Nanobody variants against a dinitrogenase iron-molybdenum cofactor biosynthesis domain-containing protein

The target was a dinitrogenase iron-molybdenum cofactor biosynthesis domain-containing protein from the TACK group.

Target sequence: MPIRVAVATDDGKSLYDKLFHSAKFFAIYDILGKSPTKVEMRVNTRRESKSAASVLEILRDCEVLIAKRFDSKLKELVEARGIITVETTKDDVESAVLEVAENISRLSE

Starting nanobody, numbered sequentially along the chain: QLQLVESGGGLVQAGGSMRLSCAASRNIINFIVGWHRQAPGKQRELVAKILVEYTLYADSVKGRFTISRDNTKNTVYLQMNSLKVEDTAVYYCAAVDLSSGDDYWGQGTQVTVSS

All structures and outcomes here were computed rather than measured, and real binding may differ.

The first variant carried E53R in CDR2, where the glutamate had no stable contact with the target. The predicted binding call was a large gain, and this became the parent. R53 lay against target E63 and formed a backbone hydrogen bond with it. Removing a negative charge beside that acidic residue probably relieved repulsion.

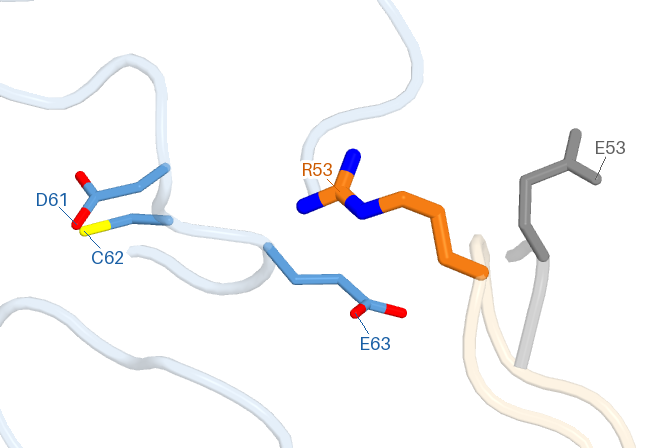
E53R near target D61, C62 and E63, with the old side chain gray, the new one orange and target residues blue. Throughout, dashed lines are the polar contacts of just the one model drawn; the description keeps to bonds found in a majority of the models.

A94V changed a CDR3 alanine that grazed target L107. Predicted recognition of the target was poorer than in the parent. The valine did rest against L107, so the contacts leave the loss unexplained, though room here may be limited.

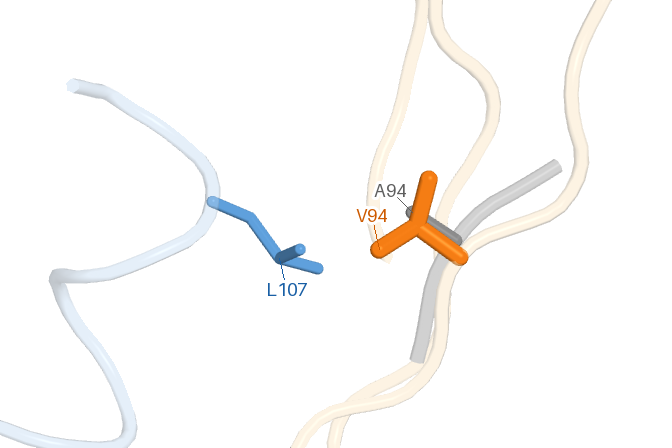
A94V beside target L107.

In I32V/V52G, the CDR1 isoleucine had touched target I104 and L107, and the CDR2 valine target E63, G82 and I84. The variant was predicted to outperform the parent and replaced it. V32 kept only L107, G52 made little contact, and binder N30 gained a hydrogen bond to target T85. Smaller residues may have let the loops settle better, but neither mutation can be credited alone.

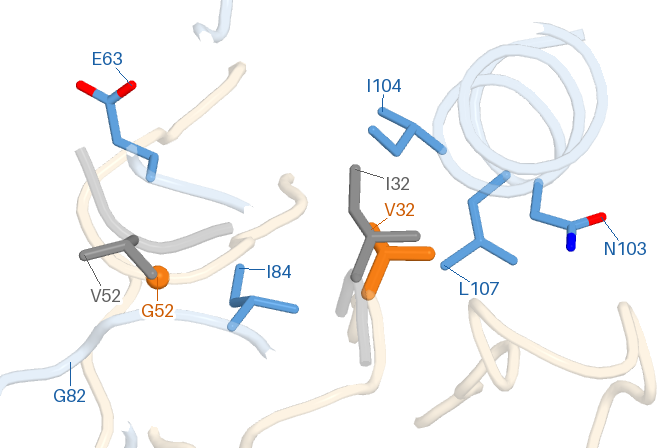
I32V/V52G with target E63, G82, I84, I104 and L107.

G52F/D103N replaced that glycine, which skimmed target G82 and I84, and a CDR3 aspartate salt-bridged to target R106. The computed call was a large loss. F52 met target E63 and G82, while the new asparagine found no steady partner. Added bulk and the missing salt bridge could both have contributed.

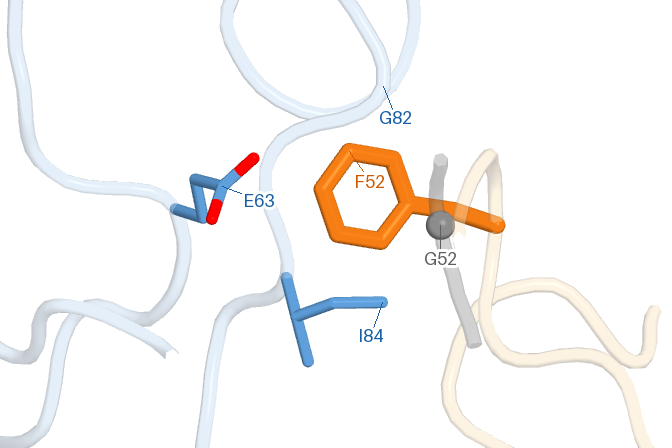
G52F with target E63, G82 and I84.

I29V/D103M altered a CDR1 isoleucine resting on target E79, along with the aspartate paired with target R106. Modelled recognition was about equal to the parent's, so the parent stayed. V29 still touched E79, and M103 lay along target R106 and L107. This packing may have offset the lost salt bridge.

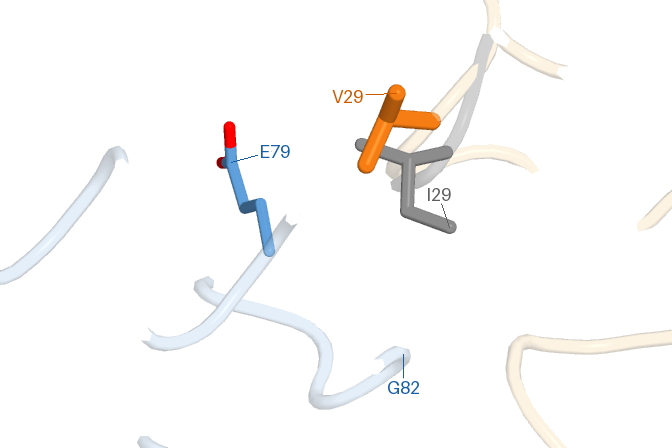
I29V beside target E79 and G82.

S99K replaced a CDR3 serine hydrogen-bonded to the backbone of target E87. The binder was predicted to underperform the parent. Lysine kept that bond and added packing against E87, but binder N30 lost a hydrogen bond to target T85. The longer side chain may have shifted the fit along this target strand.

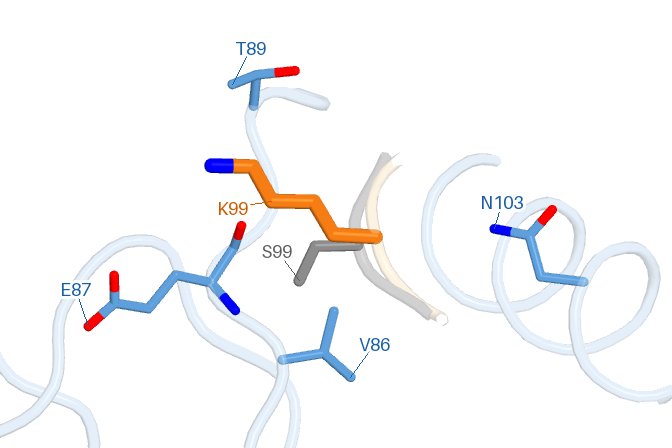
S99K with target V86, E87, T89 and N103.

G52F was next made alone, at the glycine lying just within reach of target G82 and I84. The predicted call was a loss. The ring again met target E63 and G82, and binder V32 moved from target L107 to I104, suggesting that bulk here changed how the binder sat. G52F/D103N had fared worse still, which implies that D103N carried its own cost in that pair.

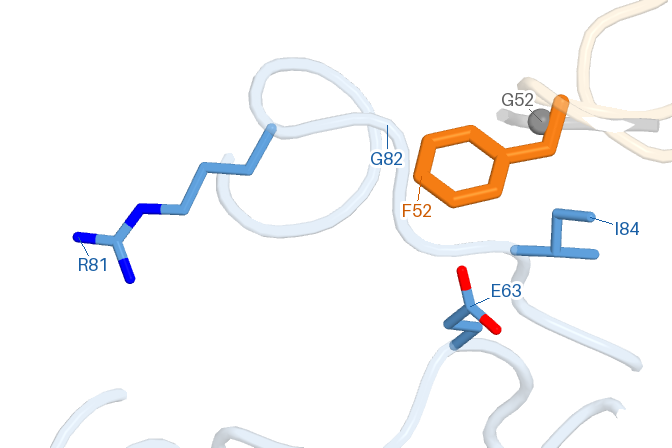
G52F with target E63, R81, G82 and I84.

S99M returned to the serine bonded to the backbone of target E87. Computed recognition was poorer than in the parent. Methionine lay against target V86 and E87 but gave up the hydrogen bond. Since both long replacements lost ground, one with the bond intact, small size probably mattered here.

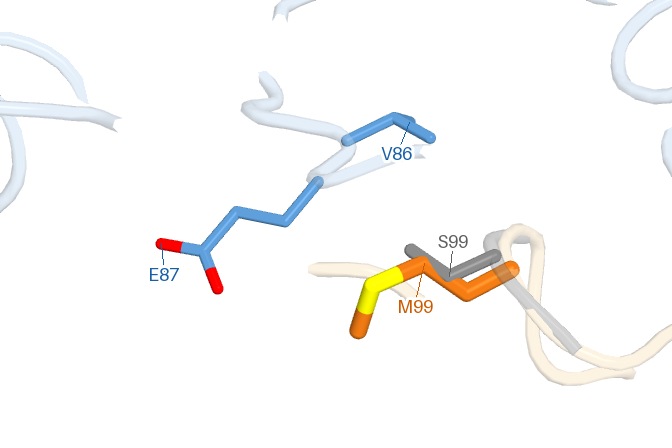
S99M beside target V86 and E87.

D103K reversed the charge of the aspartate that paired with target R106. The variant was predicted to outperform the parent and was carried forward. K103 hydrogen-bonded to the backbones of target R106, L107 and E109 and packed against the first two. These residues lie where a helix ends, and exposed carbonyl oxygens at such a site suit a lysine's amino group. That likely outweighed the lost salt bridge.

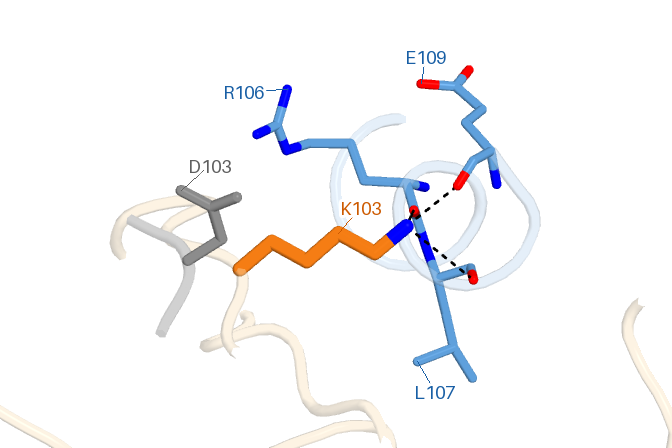
D103K with target R106, L107 and E109.

A95V enlarged a CDR3 alanine at the fringe of target L107. The modelled binding call was no change, and the parent was retained. Valine hardly reached L107 either, so its extra carbons apparently added nothing to the interface.

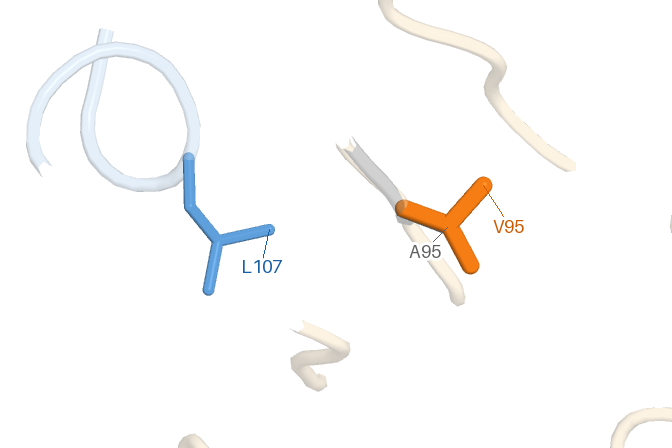
A95V near target L107.

N30R/L51F changed both CDR1 and CDR2. N30 had hydrogen-bonded to target E79 and T85 and touched I84, while L51 had sat against target I3, I84 and I104. Predicted recognition was far poorer than in the parent. R30 formed a salt bridge with E79 but lost the T85 bonds and came near the positive charge of target K75. F51 kept the leucine's partners and added target V64. Repulsion and lost hydrogen bonds are plausible causes, although the ring may share the blame.

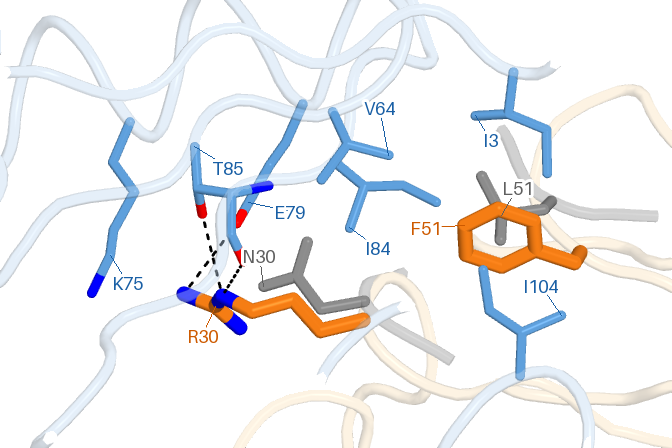
N30R/L51F with target I3, V64, K75, E79, I84, T85 and I104.

R53L removed an arginine that, in the current parent, formed a salt bridge with target E63 and hydrogen bonds to the backbones of target C62 and G82. The binder was predicted to perform like the parent, which kept its place. Leucine only brushed target R81 and G82. Because losing the arginine's contacts cost so little, the earlier E53R gain probably came mostly from removing the glutamate.

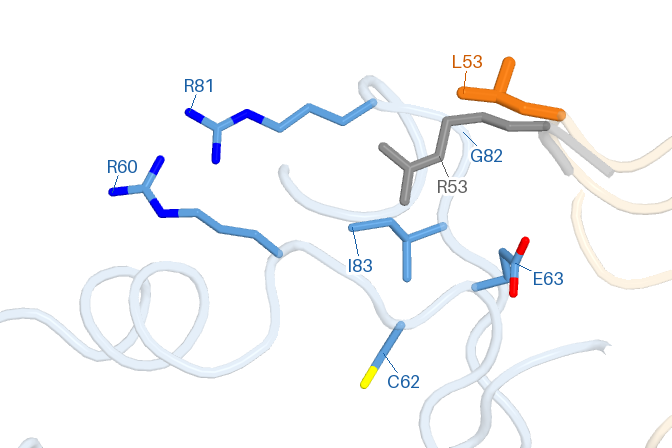
R53L with target C62, E63, R81 and G82.

I29W put a large ring in place of the isoleucine on target E79. The computed call was no change, and the mutation was not kept. Tryptophan reached both E79 and target G82, while binder N30 lost its contacts with target I84 and T85. The gains and losses may have cancelled.

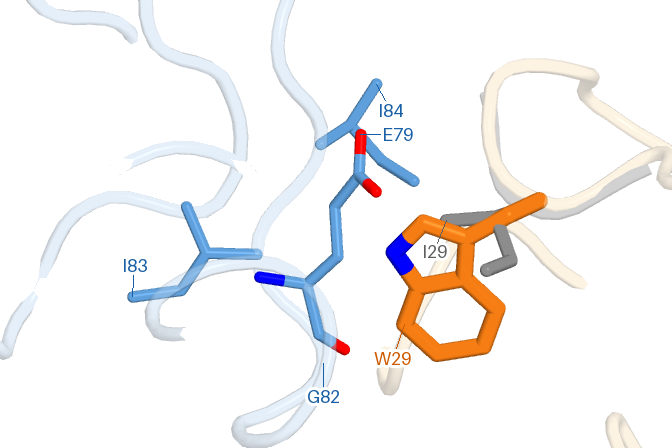
I29W with target E79, G82, I83 and I84.

A94Y revisited the alanine that grazed target L107. Modelled recognition was far poorer than in the parent. Tyrosine pressed against L107, and binder K103 lost its hydrogen bonds to the backbones of target R106 and L107. Together with A94V, this suggests crowding that grew with side-chain size.

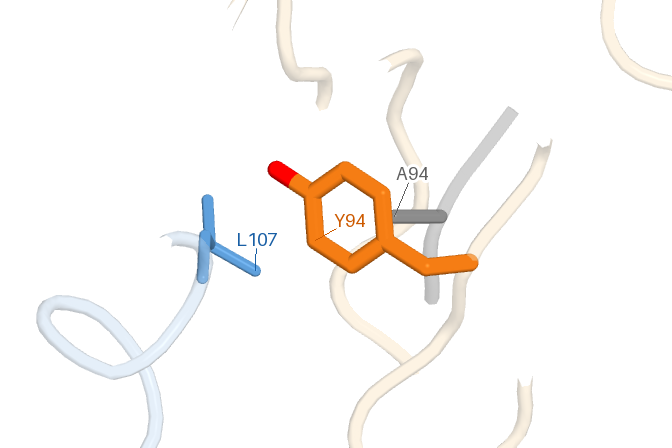
A94Y beside target L107.

Y54W exchanged a CDR2 tyrosine that touched target M1 and I3 and hydrogen-bonded to the M1 backbone. The variant was expected to perform like the parent and was not carried forward. Tryptophan preserved the bond and the I3 contact, so either ring seemed able to do the job.

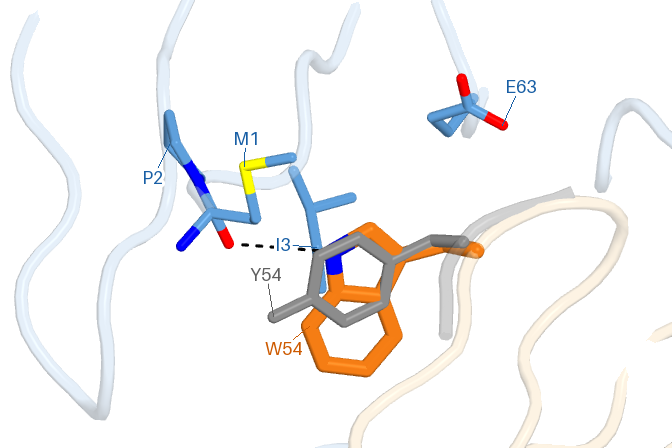
Y54W with target M1, P2, I3 and E63.

V96W replaced a CDR3 valine lying among target N103, R106 and L107. The predicted call was a large loss. The variant could not be placed reliably on the target, so its contacts are unknown. Tryptophan was plausibly too big for the space against this helix.

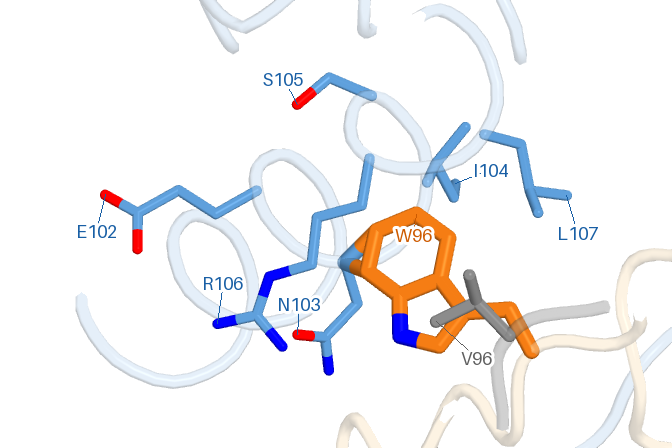
V96W with target N103, I104, R106 and L107.

In K49D/L98I, the CDR2 lysine had touched target L107. The CDR3 leucine had touched target V86, N103 and I104, with a backbone hydrogen bond to N103. Computed recognition roughly matched the parent's, and the parent stayed. D49 still met L107, while I98 kept the backbone bond and contacted target V64, I84, V86 and I104. Both mutations may have been tolerated, or their effects may have offset each other.

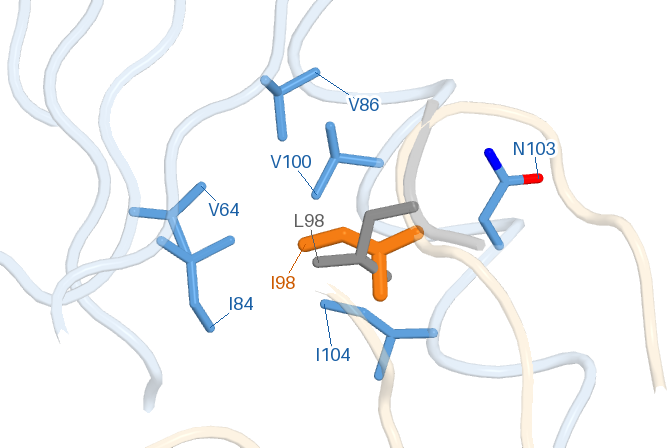
L98I with target V64, I84, V86, N103 and I104.

V32Q/L51F changed the valine on target L107 and the leucine on target I3, I84 and I104. The binder was predicted to underperform the parent. Q32 touched I104 and L107 and hydrogen-bonded to the I104 backbone, F51 again added target V64, and binder L98 lost target V86. A polar amide on a hydrophobic surface or an oversized ring could explain the loss, but neither was tested alone.

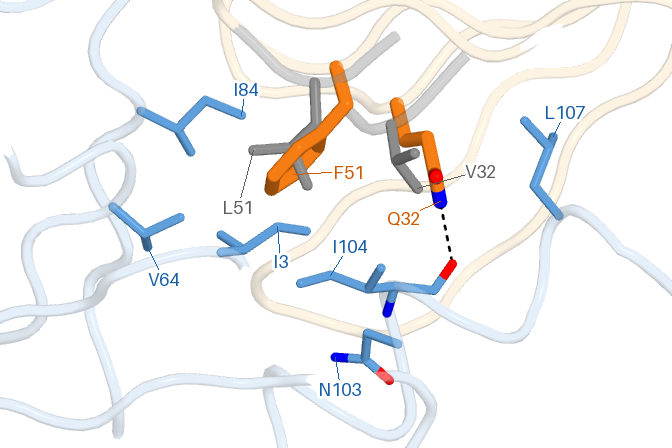
V32Q/L51F with target I3, V64, I84, I104 and L107.

V96I/L98Y enlarged the valine on target N103, R106 and L107 and the leucine on target V86, N103 and I104. The modelled call was a large loss. I96 kept the valine's partners. Y98 held its backbone bond but now lay on target I84 and V86, losing I104, and binder N30 lost hydrogen bonds to target E79 and the T85 backbone. The tyrosine may have disturbed CDR1, though a cost from V96I cannot be excluded.

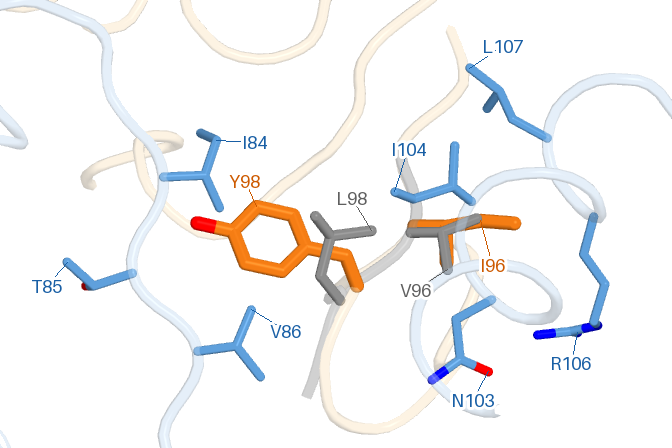
V96I/L98Y with target I84, V86, N103, I104, R106 and L107.

The best design overall carried I32V/V52G/E53R/D103K. It was predicted to bind far better than the starting nanobody, and its interface was modelled with confidence.

Final sequence: QLQLVESGGGLVQAGGSMRLSCAASRNIINFVVGWHRQAPGKQRELVAKILGRYTLYADSVKGRFTISRDNTKNTVYLQMNSLKVEDTAVYYCAAVDLSSGDKYWGQGTQVTVSS

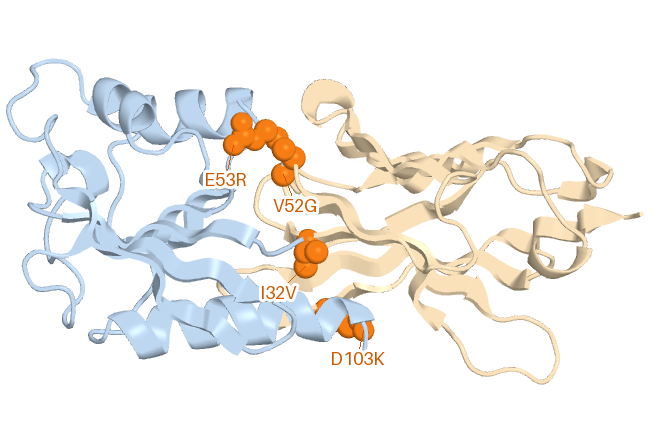
The final complex, with the target pale blue, the binder pale orange and the side chains that differ from the start as orange spheres.

The predictions favor a binder that covers the target's hydrophobic surface at I3, I84, V86, I104 and L107 with modest aliphatic side chains, here V32, L51, V96 and L98. Around that core they favor small polar residues, with binder N30 bonding to target E79 and T85 and binder S99 to the backbone of target E87. Lysine is preferred at binder position 103, where it reaches the backbone at the end of the target helix. Binder position 53, beside target E63, accepts arginine or leucine and is best kept free of negative charge.

Binder positions 29 and 54 tolerate tryptophan without predicted benefit, whereas 52 and 94 are best left as glycine and alanine. The predictions argue against long side chains at binder position 99 and tryptophan at 96. Less certainly, since these came only in pairs, they also disfavor N30R, V32Q, L51F, L98Y and D103N. On this target, extra contacts from a bigger side chain seldom meant better predicted binding.